# Variants of a minibinder against a SpoVT-AbrB domain-containing protein

The target was a bacterial SpoVT-AbrB domain-containing protein.

Target sequence: MSTLTIKNTRTKVSPGGVITLPVSARKALGMKPKTGSRVTVAVKGDVVLLAPATADGGFRVSPSGQMEVRGDALKVLEGGKERHFYFELDDESHTVALHPWG

Starting binder sequence: MSKQEFDTAIDLFLEAKRRFDNRPSSENARRYKAARRRVMRSARGSPEFAAYLREMAELSPELRELARQL

The predicted pose of the binder on its target:
């Protein structure tokens, strides 16, 4: 039943609140080639959870994987050691969790 | 090399490509070529890594180009 993948690469959130989703995270979210995609962003406990969104909702993710994180979600990521976090991918639920480092 | 290390090599290749495309300096070219070589050498030496590269290539034109060279 384990479909979870933890990416062992720590990622830093930019001062402007921009993060870049690696290709494997975009694949877990079901994103398609050549189109931008949208994701919902929610704070769940100590993590930020991303899930697919419809065209009318969520936050834009560029074809290169860049997206803006704001508000409470940004505060969660900024709480990581030196503003780092890591990705946990769930191919079964099509979600990606962002875990503050440390 | 572990699968996690290969996944990291893919991430580093894409970052190096992006930096080179943004600023095509000699240093960025050298880093891009080195990162590309690491991914290709690892994929050619392991059917498991080659398969993973092809899977990731579904979302990345840059990785698709590498997969074509296997």
């Amino acid at each position: 039943m384990s479909t979870l993948t933890i990416k062992n690469t720590r990622t830093k959130v930019s001062p402007g609140g921009v993060i870049t989703l690696p290709v494997s995270a975009r694949k877990a979210l079901g994103m398609k080639p050549k189109t931008g995609s949208r994701v919902t962003v929610a704070v769940k406990g100590d993590v930020v959870l991303l899930a697919p969104a419809t065209a009318d909702g969520g936050f834009r993710v560029s074809p290169s994987g860049q997206m803006e994180v704001r508000g409470d979600a940004l505060k969660v990521l900024e709480g990581g050691k030196e503003r780092h976090f890591y990705f946990e991918l769930d191919d079964e639920s099509h979600t990606v969790a962002l875990h503050p480092w440390g | 090399m572990s699968k996690q290390e290969f996944d990291t090599a893919i991430d580093l290749f894409l970052e190096a490509k992006r930096r080179f495309d943004n600023r095509p300096s000699s240093e960025n070219a050298r880093r891009y070529k080195a990162a590309r070589r690491r991914v290709m050498r690892s994929a050619r030496g392991s059917p498991e890594f080659a398969a993973y590269l092809r899977e990731m290539a579904e979302l990345s034109p840059e990785l698709r180009e590498l997969a074509r060279q296997l």

All structures and binding outcomes were computed rather than measured, so experiments might show otherwise.

## Helices 1 and 3 of the binder

Against the target, Asp7→Trp + Glu55→Tyr made for a worse predicted binder than the starting design, which remained the lead. Acidic residues in helices 1 and 3 became aromatic, but neither design could be placed reliably on the target, so contacts offered no explanation.

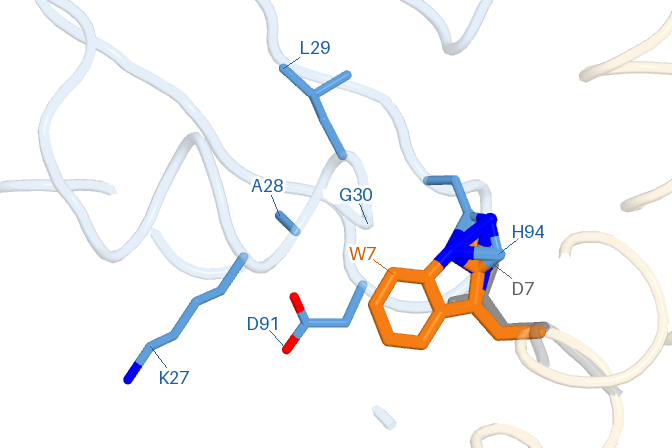
Asp7→Trp near target Lys27, Ala28 and Asp91, with the old binder laid onto the new pose (old side chain gray, new orange, target residues blue). The close-ups each come from a single predicted structure, whose polar contacts are dashed; a bond that most other predictions lack is treated as absent in the text.

The predicted affinity conferred by Tyr52→Asp trailed that of the starting design. The binding mode stayed uncertain. Exchanging an aromatic ring for a short, charged side chain with little helical tendency may have destabilized helix 3.

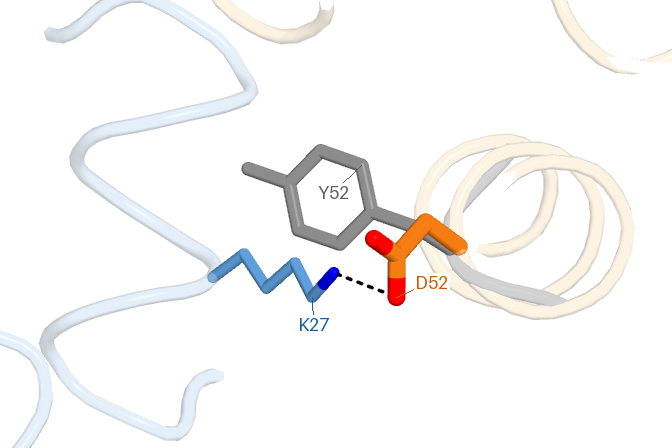
Tyr52→Asp near target Lys27, with the old binder laid onto the new pose.

Once Glu55→Trp was made, the binder was predicted to grip the target more tightly, and this mutant became the current lead. A defined pose emerged, in which Trp55 in helix 3 lay against Lys27 and Ala28 of the target and formed a backbone hydrogen bond with Lys27. The broad indole ring may have helped settle this sequence on the target helix.

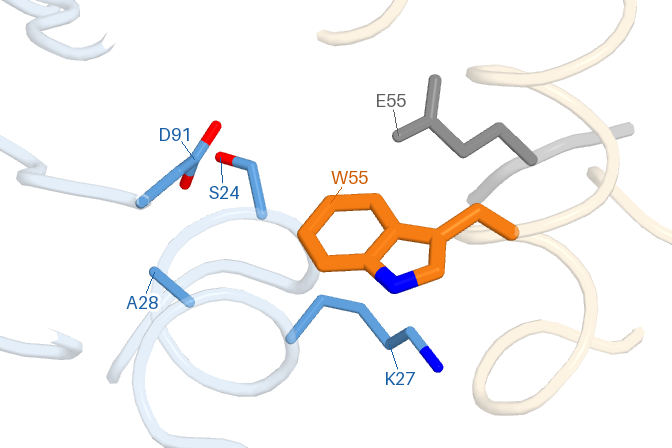
Glu55→Trp with target Ser24, Lys27, Ala28 and Asp91.

## The target's N-terminal segment, helix and adjoining loop

Glu48→Ile + Phe49→Asn made for a far worse predicted binder than the current lead. Both original helix 3 residues had rested against target Met1, and the mutant had no dependable pose. Losing the nonpolar contact between phenylalanine and methionine may have contributed, although the two effects were not separated.

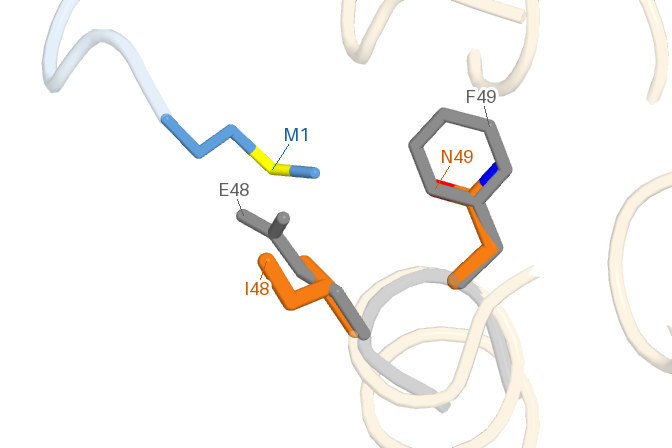
Glu48→Ile + Phe49→Asn near target Met1, superimposed on the earlier design's pose.

The computed affinity with Asp7→Tyr + Thr8→Leu fell far below that of the current lead. In helix 1, Asp7 had touched target Thr5 and formed a salt bridge with target Lys7, whereas Thr8 had no consistent partner. The mutant gave up that charge pair, and its placement became uncertain.

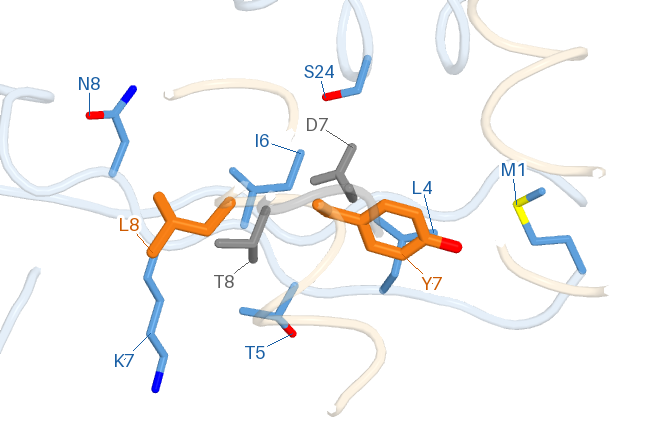
Asp7→Tyr + Thr8→Leu with target Leu4, Thr5, Ile6 and Lys7.

With Phe49→Tyr + Leu59→Lys in place, the binder was expected to hold the target far more loosely than the current lead. Phe49 had met target Met1, while Leu59 in helix 3 had nestled among target Arg26, Lys27, Met31, Lys32 and Pro33. A lysine could plausibly be repelled by such basic surroundings, though no reliable pose was available to confirm this.

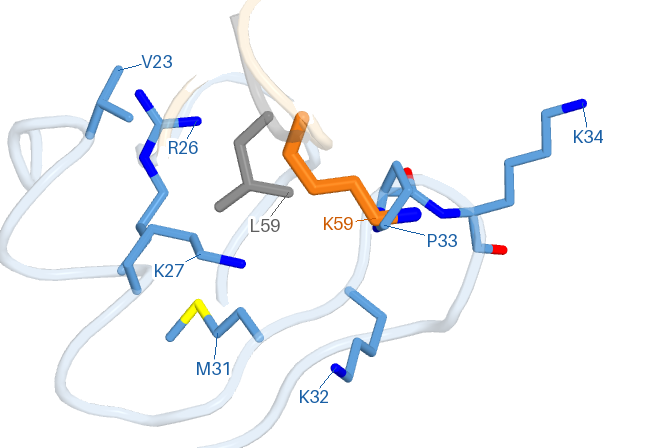
Leu59→Lys near target Arg26, Lys27, Met31, Lys32 and Pro33, overlaid on the earlier pose.

Asp7→Tyr alone made for a far worse binder in the predictions, with no settled binding mode. The earlier Thr8 replacement was therefore not needed for a large loss. In this background, the ring apparently did not compensate for removing the salt bridge to target Lys7.

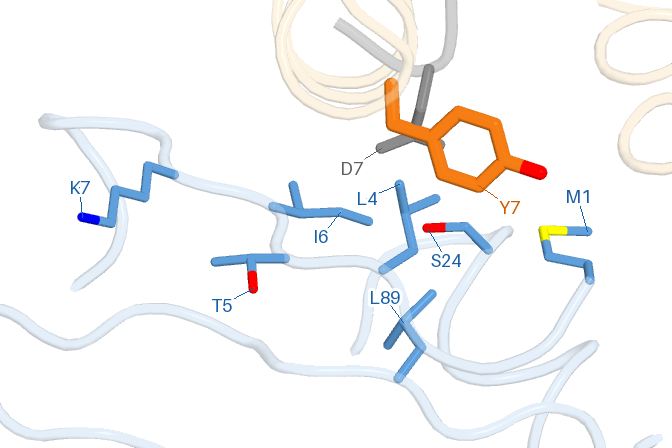
Asp7→Tyr with target Leu4, Thr5, Lys7, Ser24 and Leu89.

The modelled affinity conferred by Leu59→Tyr trailed that of the current lead by a wide margin, and the pose was unresolved. Leucine had fitted where the target helix runs into the loop bearing Met31 and Pro33. Together with the lysine mutant, this suggested a preference for a compact aliphatic side chain there.

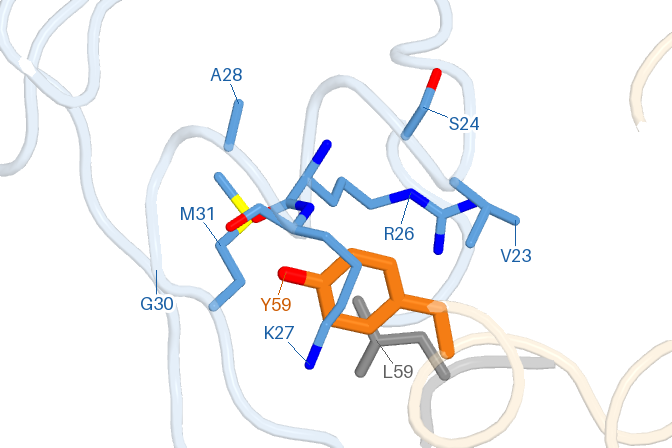
Leu59→Tyr near target Val23, Arg26, Lys27 and Met31, overlaid on the earlier pose.

Once Glu48→Gly was made, the predicted grip was far looser than that of the current lead. Glycine removed the side chain that had touched target Met1 and may also have made helix 3 more flexible. Without a trustworthy pose, these explanations could not be distinguished.

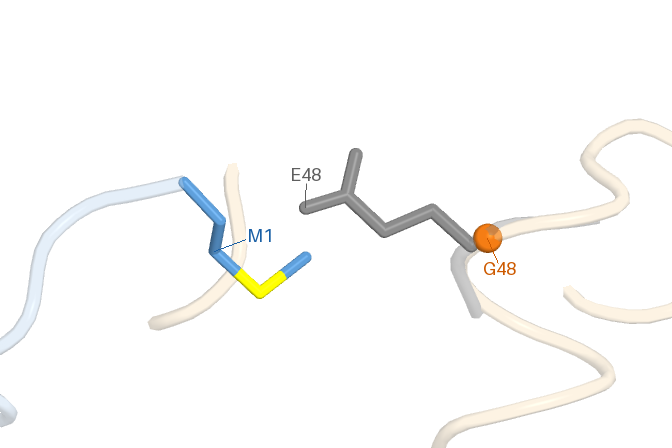
Glu48→Gly near target Met1, superimposed on the earlier pose.

Against the target, Asp7→Leu made for a far worse predicted binder, whose position was poorly defined. Leucine suits a helix but cannot pair with the charge of target Lys7. As with tyrosine, adding hydrophobic surface at position 7 seemed insufficient by itself to replace the aspartate contacts.

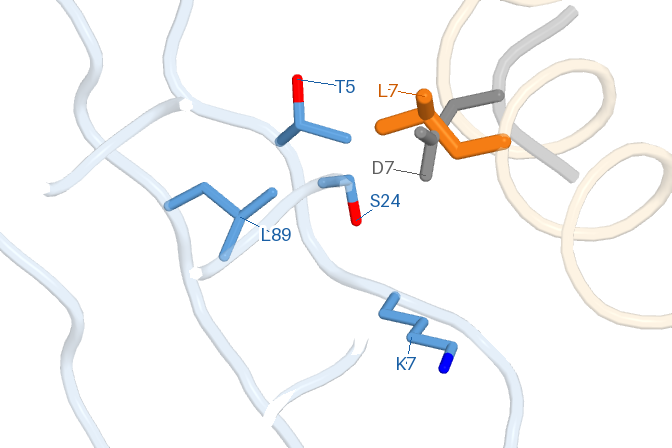
Asp7→Leu with target Thr5, Lys7, Ser24 and Leu89.

The affinity computed for Thr8→Ser + Glu58→Trp lay far below that of the current lead. Glu58 in helix 3 had formed a salt bridge with target Lys27 and leaned on target Pro33. Since Thr8 lacked a steady contact, the bulky, uncharged tryptophan was the likelier cause, but it was not tested alone and the mutant's pose was uncertain.

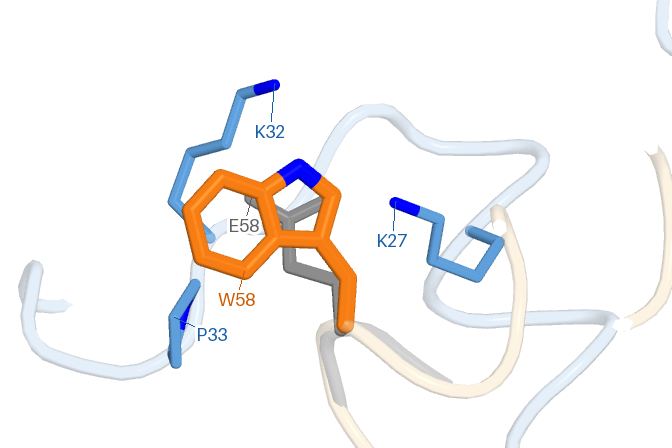
Glu58→Trp near target Lys27, Lys32 and Pro33, overlaid on the earlier pose.

After Trp55→Lys + Met56→Ser, the binder was predicted to grip far more loosely than the current lead. Trp55 had covered target Lys27 and Ala28, and Met56 had lain against target Val23 and Ser24. No clear pose remained, perhaps because helix 3 lost nonpolar surface while gaining a positive charge near target Lys27.

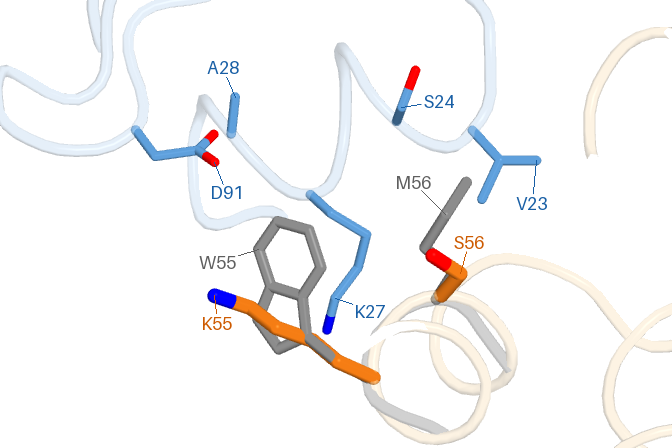
Trp55→Lys + Met56→Ser near target Val23, Ser24, Lys27 and Ala28, superimposed on the earlier pose.

## Polar contacts along the target's N-terminal segment

Asp11→Tyr made for a worse predicted binder than the current lead. Like Asp7 one turn away in helix 1, Asp11 had formed a salt bridge with target Lys7. The mutant could not be positioned with confidence, and the result suggested that a small carboxylate suited this site better than a large neutral ring.

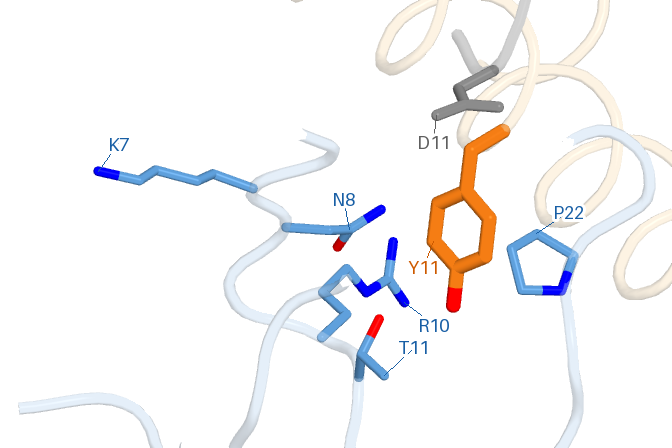
Asp11→Tyr with target Lys7, Asn8, Arg10 and Pro22.

The predicted affinity conferred by Lys3→Arg + Gln4→Ile fell short of that of the current lead. Near the start of helix 1, Lys3 had touched target Met1, hydrogen-bonded to the backbone of target Ser2 and paired with target Asp91. Gln4 had lain against target Ile6 and hydrogen-bonded to its backbone. Arginine preserved the charge, but an isoleucine side chain cannot form hydrogen bonds, which may have contributed. The new contacts were unresolved.

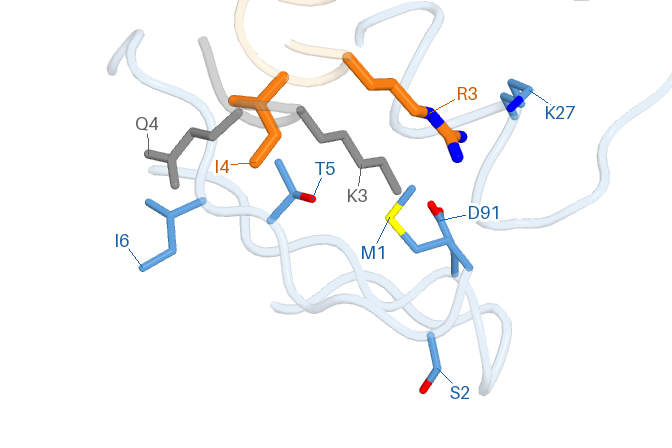
Lys3→Arg + Gln4→Ile with target Met1, Ser2, Ile6 and Asp91.

Once Asp11→Leu + Glu48→Lys was introduced, the modelled grip was far looser than that of the current lead, and no firm pose emerged. The replacements removed an acidic partner of target Lys7 and reversed the charge beside target Met1. A more positive binder may have been poorly matched to this largely basic site.

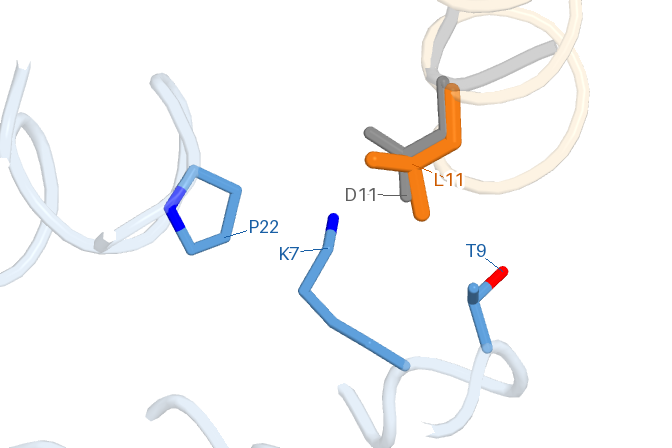
Asp11→Leu near target Lys7, Thr9 and Pro22, overlaid on the earlier pose.

Glu48→Arg made for a far worse predicted binder, again without a defined placement. Every mutant lacking Glu48 had fared badly, which its modest contact with target Met1 did not readily explain. The acid may have mattered more for overall charge or for the binder's own fold.

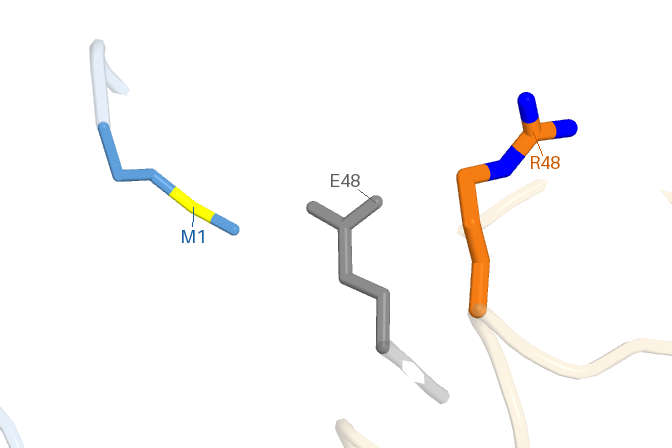
Glu48→Arg with target Met1.

## The surface around target Arg10, Ser24 and Lys27

The predicted affinity conferred by Asp7→Tyr + Leu14→Asp far exceeded that of the current lead, and both replacements were carried forward alongside Trp55. The binder shifted on the target. Tyr7 now lay against target Leu4, Ser24 and Leu89, a partly hydrophobic patch suited to an aromatic ring, in place of the aspartate's contacts with target Thr5 and Lys7. Lys3 gained contact with target Leu4, and Gln4 hydrogen-bonded to the backbone of target Thr5. The links from binder Lys3, Asp11 and Glu48 to target Ser2, Lys7 and Met1, respectively, were lost.

Because Asp7→Tyr alone had been strongly unfavorable, Leu14→Asp made the difference in that background, although it was never tested by itself. Its contacts hardly explained the gain: Leu14 in helix 1 had only grazed target Val23, and Asp14 only grazed target Val23 and Arg26. The new acid may have favored the shifted pose through attraction to Arg26, or restored the negative charge removed at position 7.

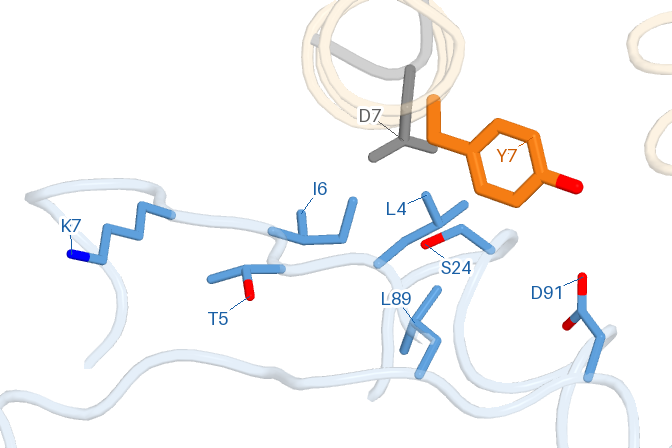
Asp7→Tyr with target Leu4, Thr5, Lys7, Ser24 and Leu89.

Once Arg31→Gln + Trp55→Glu was made, the binder was expected to grip more tightly than the current lead, which it replaced. In helix 2, Arg31 had placed a positive charge near target Arg10, whereas neutral Gln31 hydrogen-bonded to that residue. Glu55, the starting residue, kept contact with target Lys27 and exchanged the backbone hydrogen bond for a salt bridge. Both replacements plausibly improved charge matching, and neither could be credited alone.

Elsewhere, Tyr7 left target Leu89 and gained a hydrogen bond to target Lys27, while Glu58 lost its contacts with target Lys27 and Pro33. Binder Glu15 reached target Arg10, and binder Arg18 came near the like charge of target Arg26.

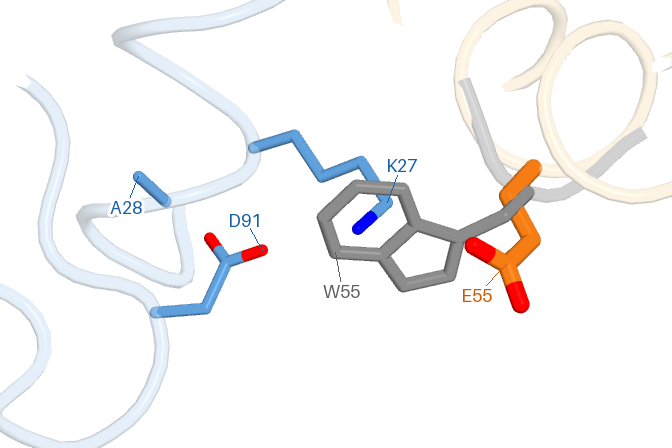
Trp55→Glu with target Lys27, Ala28 and Asp91.

Against the target, Gln4→His + Met56→Arg made for a far worse predicted binder, and the current lead was retained. Gln4 had bonded to the backbone of target Thr5, and Met56 had spanned target Val23, Ser24 and Lys27. Histidine may have lacked the reach for that bond, and arginine may have been repelled by Lys27, but the mutant gave no reliable pose in which to check.

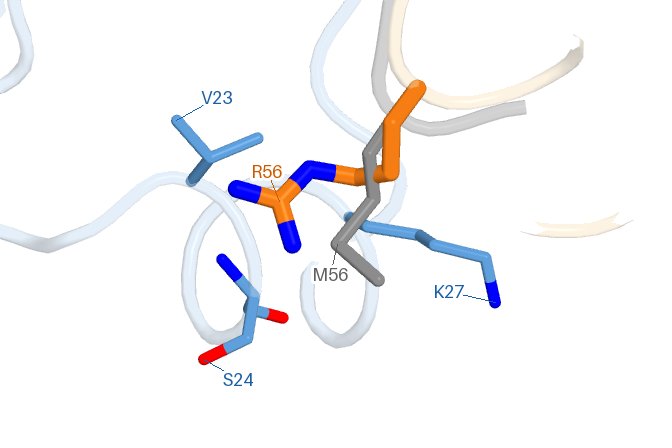
Met56→Arg near target Val23, Ser24 and Lys27, superimposed on the earlier pose.

## The interface as a whole

The highest-ranked design differed from the start by Asp7→Tyr + Leu14→Asp + Arg31→Gln. It was predicted to bind far better, through a confidently modelled interface.

Final binder sequence: MSKQEFYTAIDLFDEAKRRFDNRPSSENARQYKAARRRVMRSARGSPEFAAYLREMAELSPELRELARQL

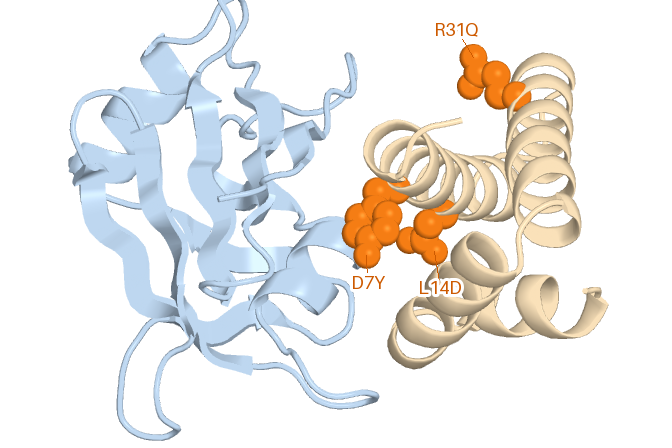
The final complex, with the target pale blue, the binder pale orange and side chains that differ from the start as orange spheres.

The predictions favored a binder that engaged both the target's N-terminal segment and its helix from Val23 to Lys27. In binder helix 1, this meant basic Lys3 opposite target Asp91, the Gln4 amide on the backbone of target Thr5, and Glu15 bonded to target Asn8. Small, acidic Asp11 hydrogen-bonded to the backbone of target Val23 and Ser24 at the start of their helix, a natural site for a carboxylate. Aromatic Tyr7 was favored only in the company of Asp14. In helix 2, the preferred design presented neutral, polar Gln31 to target Arg10.

In helix 3, the predictions favored nonpolar Met56 and Leu59 against the target helix, and retention of Glu48 despite its lack of a final contact. Position 55 depended on context: tryptophan helped the starting sequence, whereas glutamate paired with target Lys27 in the best design. Mutants that added positive charge at binder positions 48, 55, 56 or 59 all ranked far lower, though most carried a second replacement. The predictions also disfavored tyrosine at position 11 or 59, and replacing Asp7 on its own.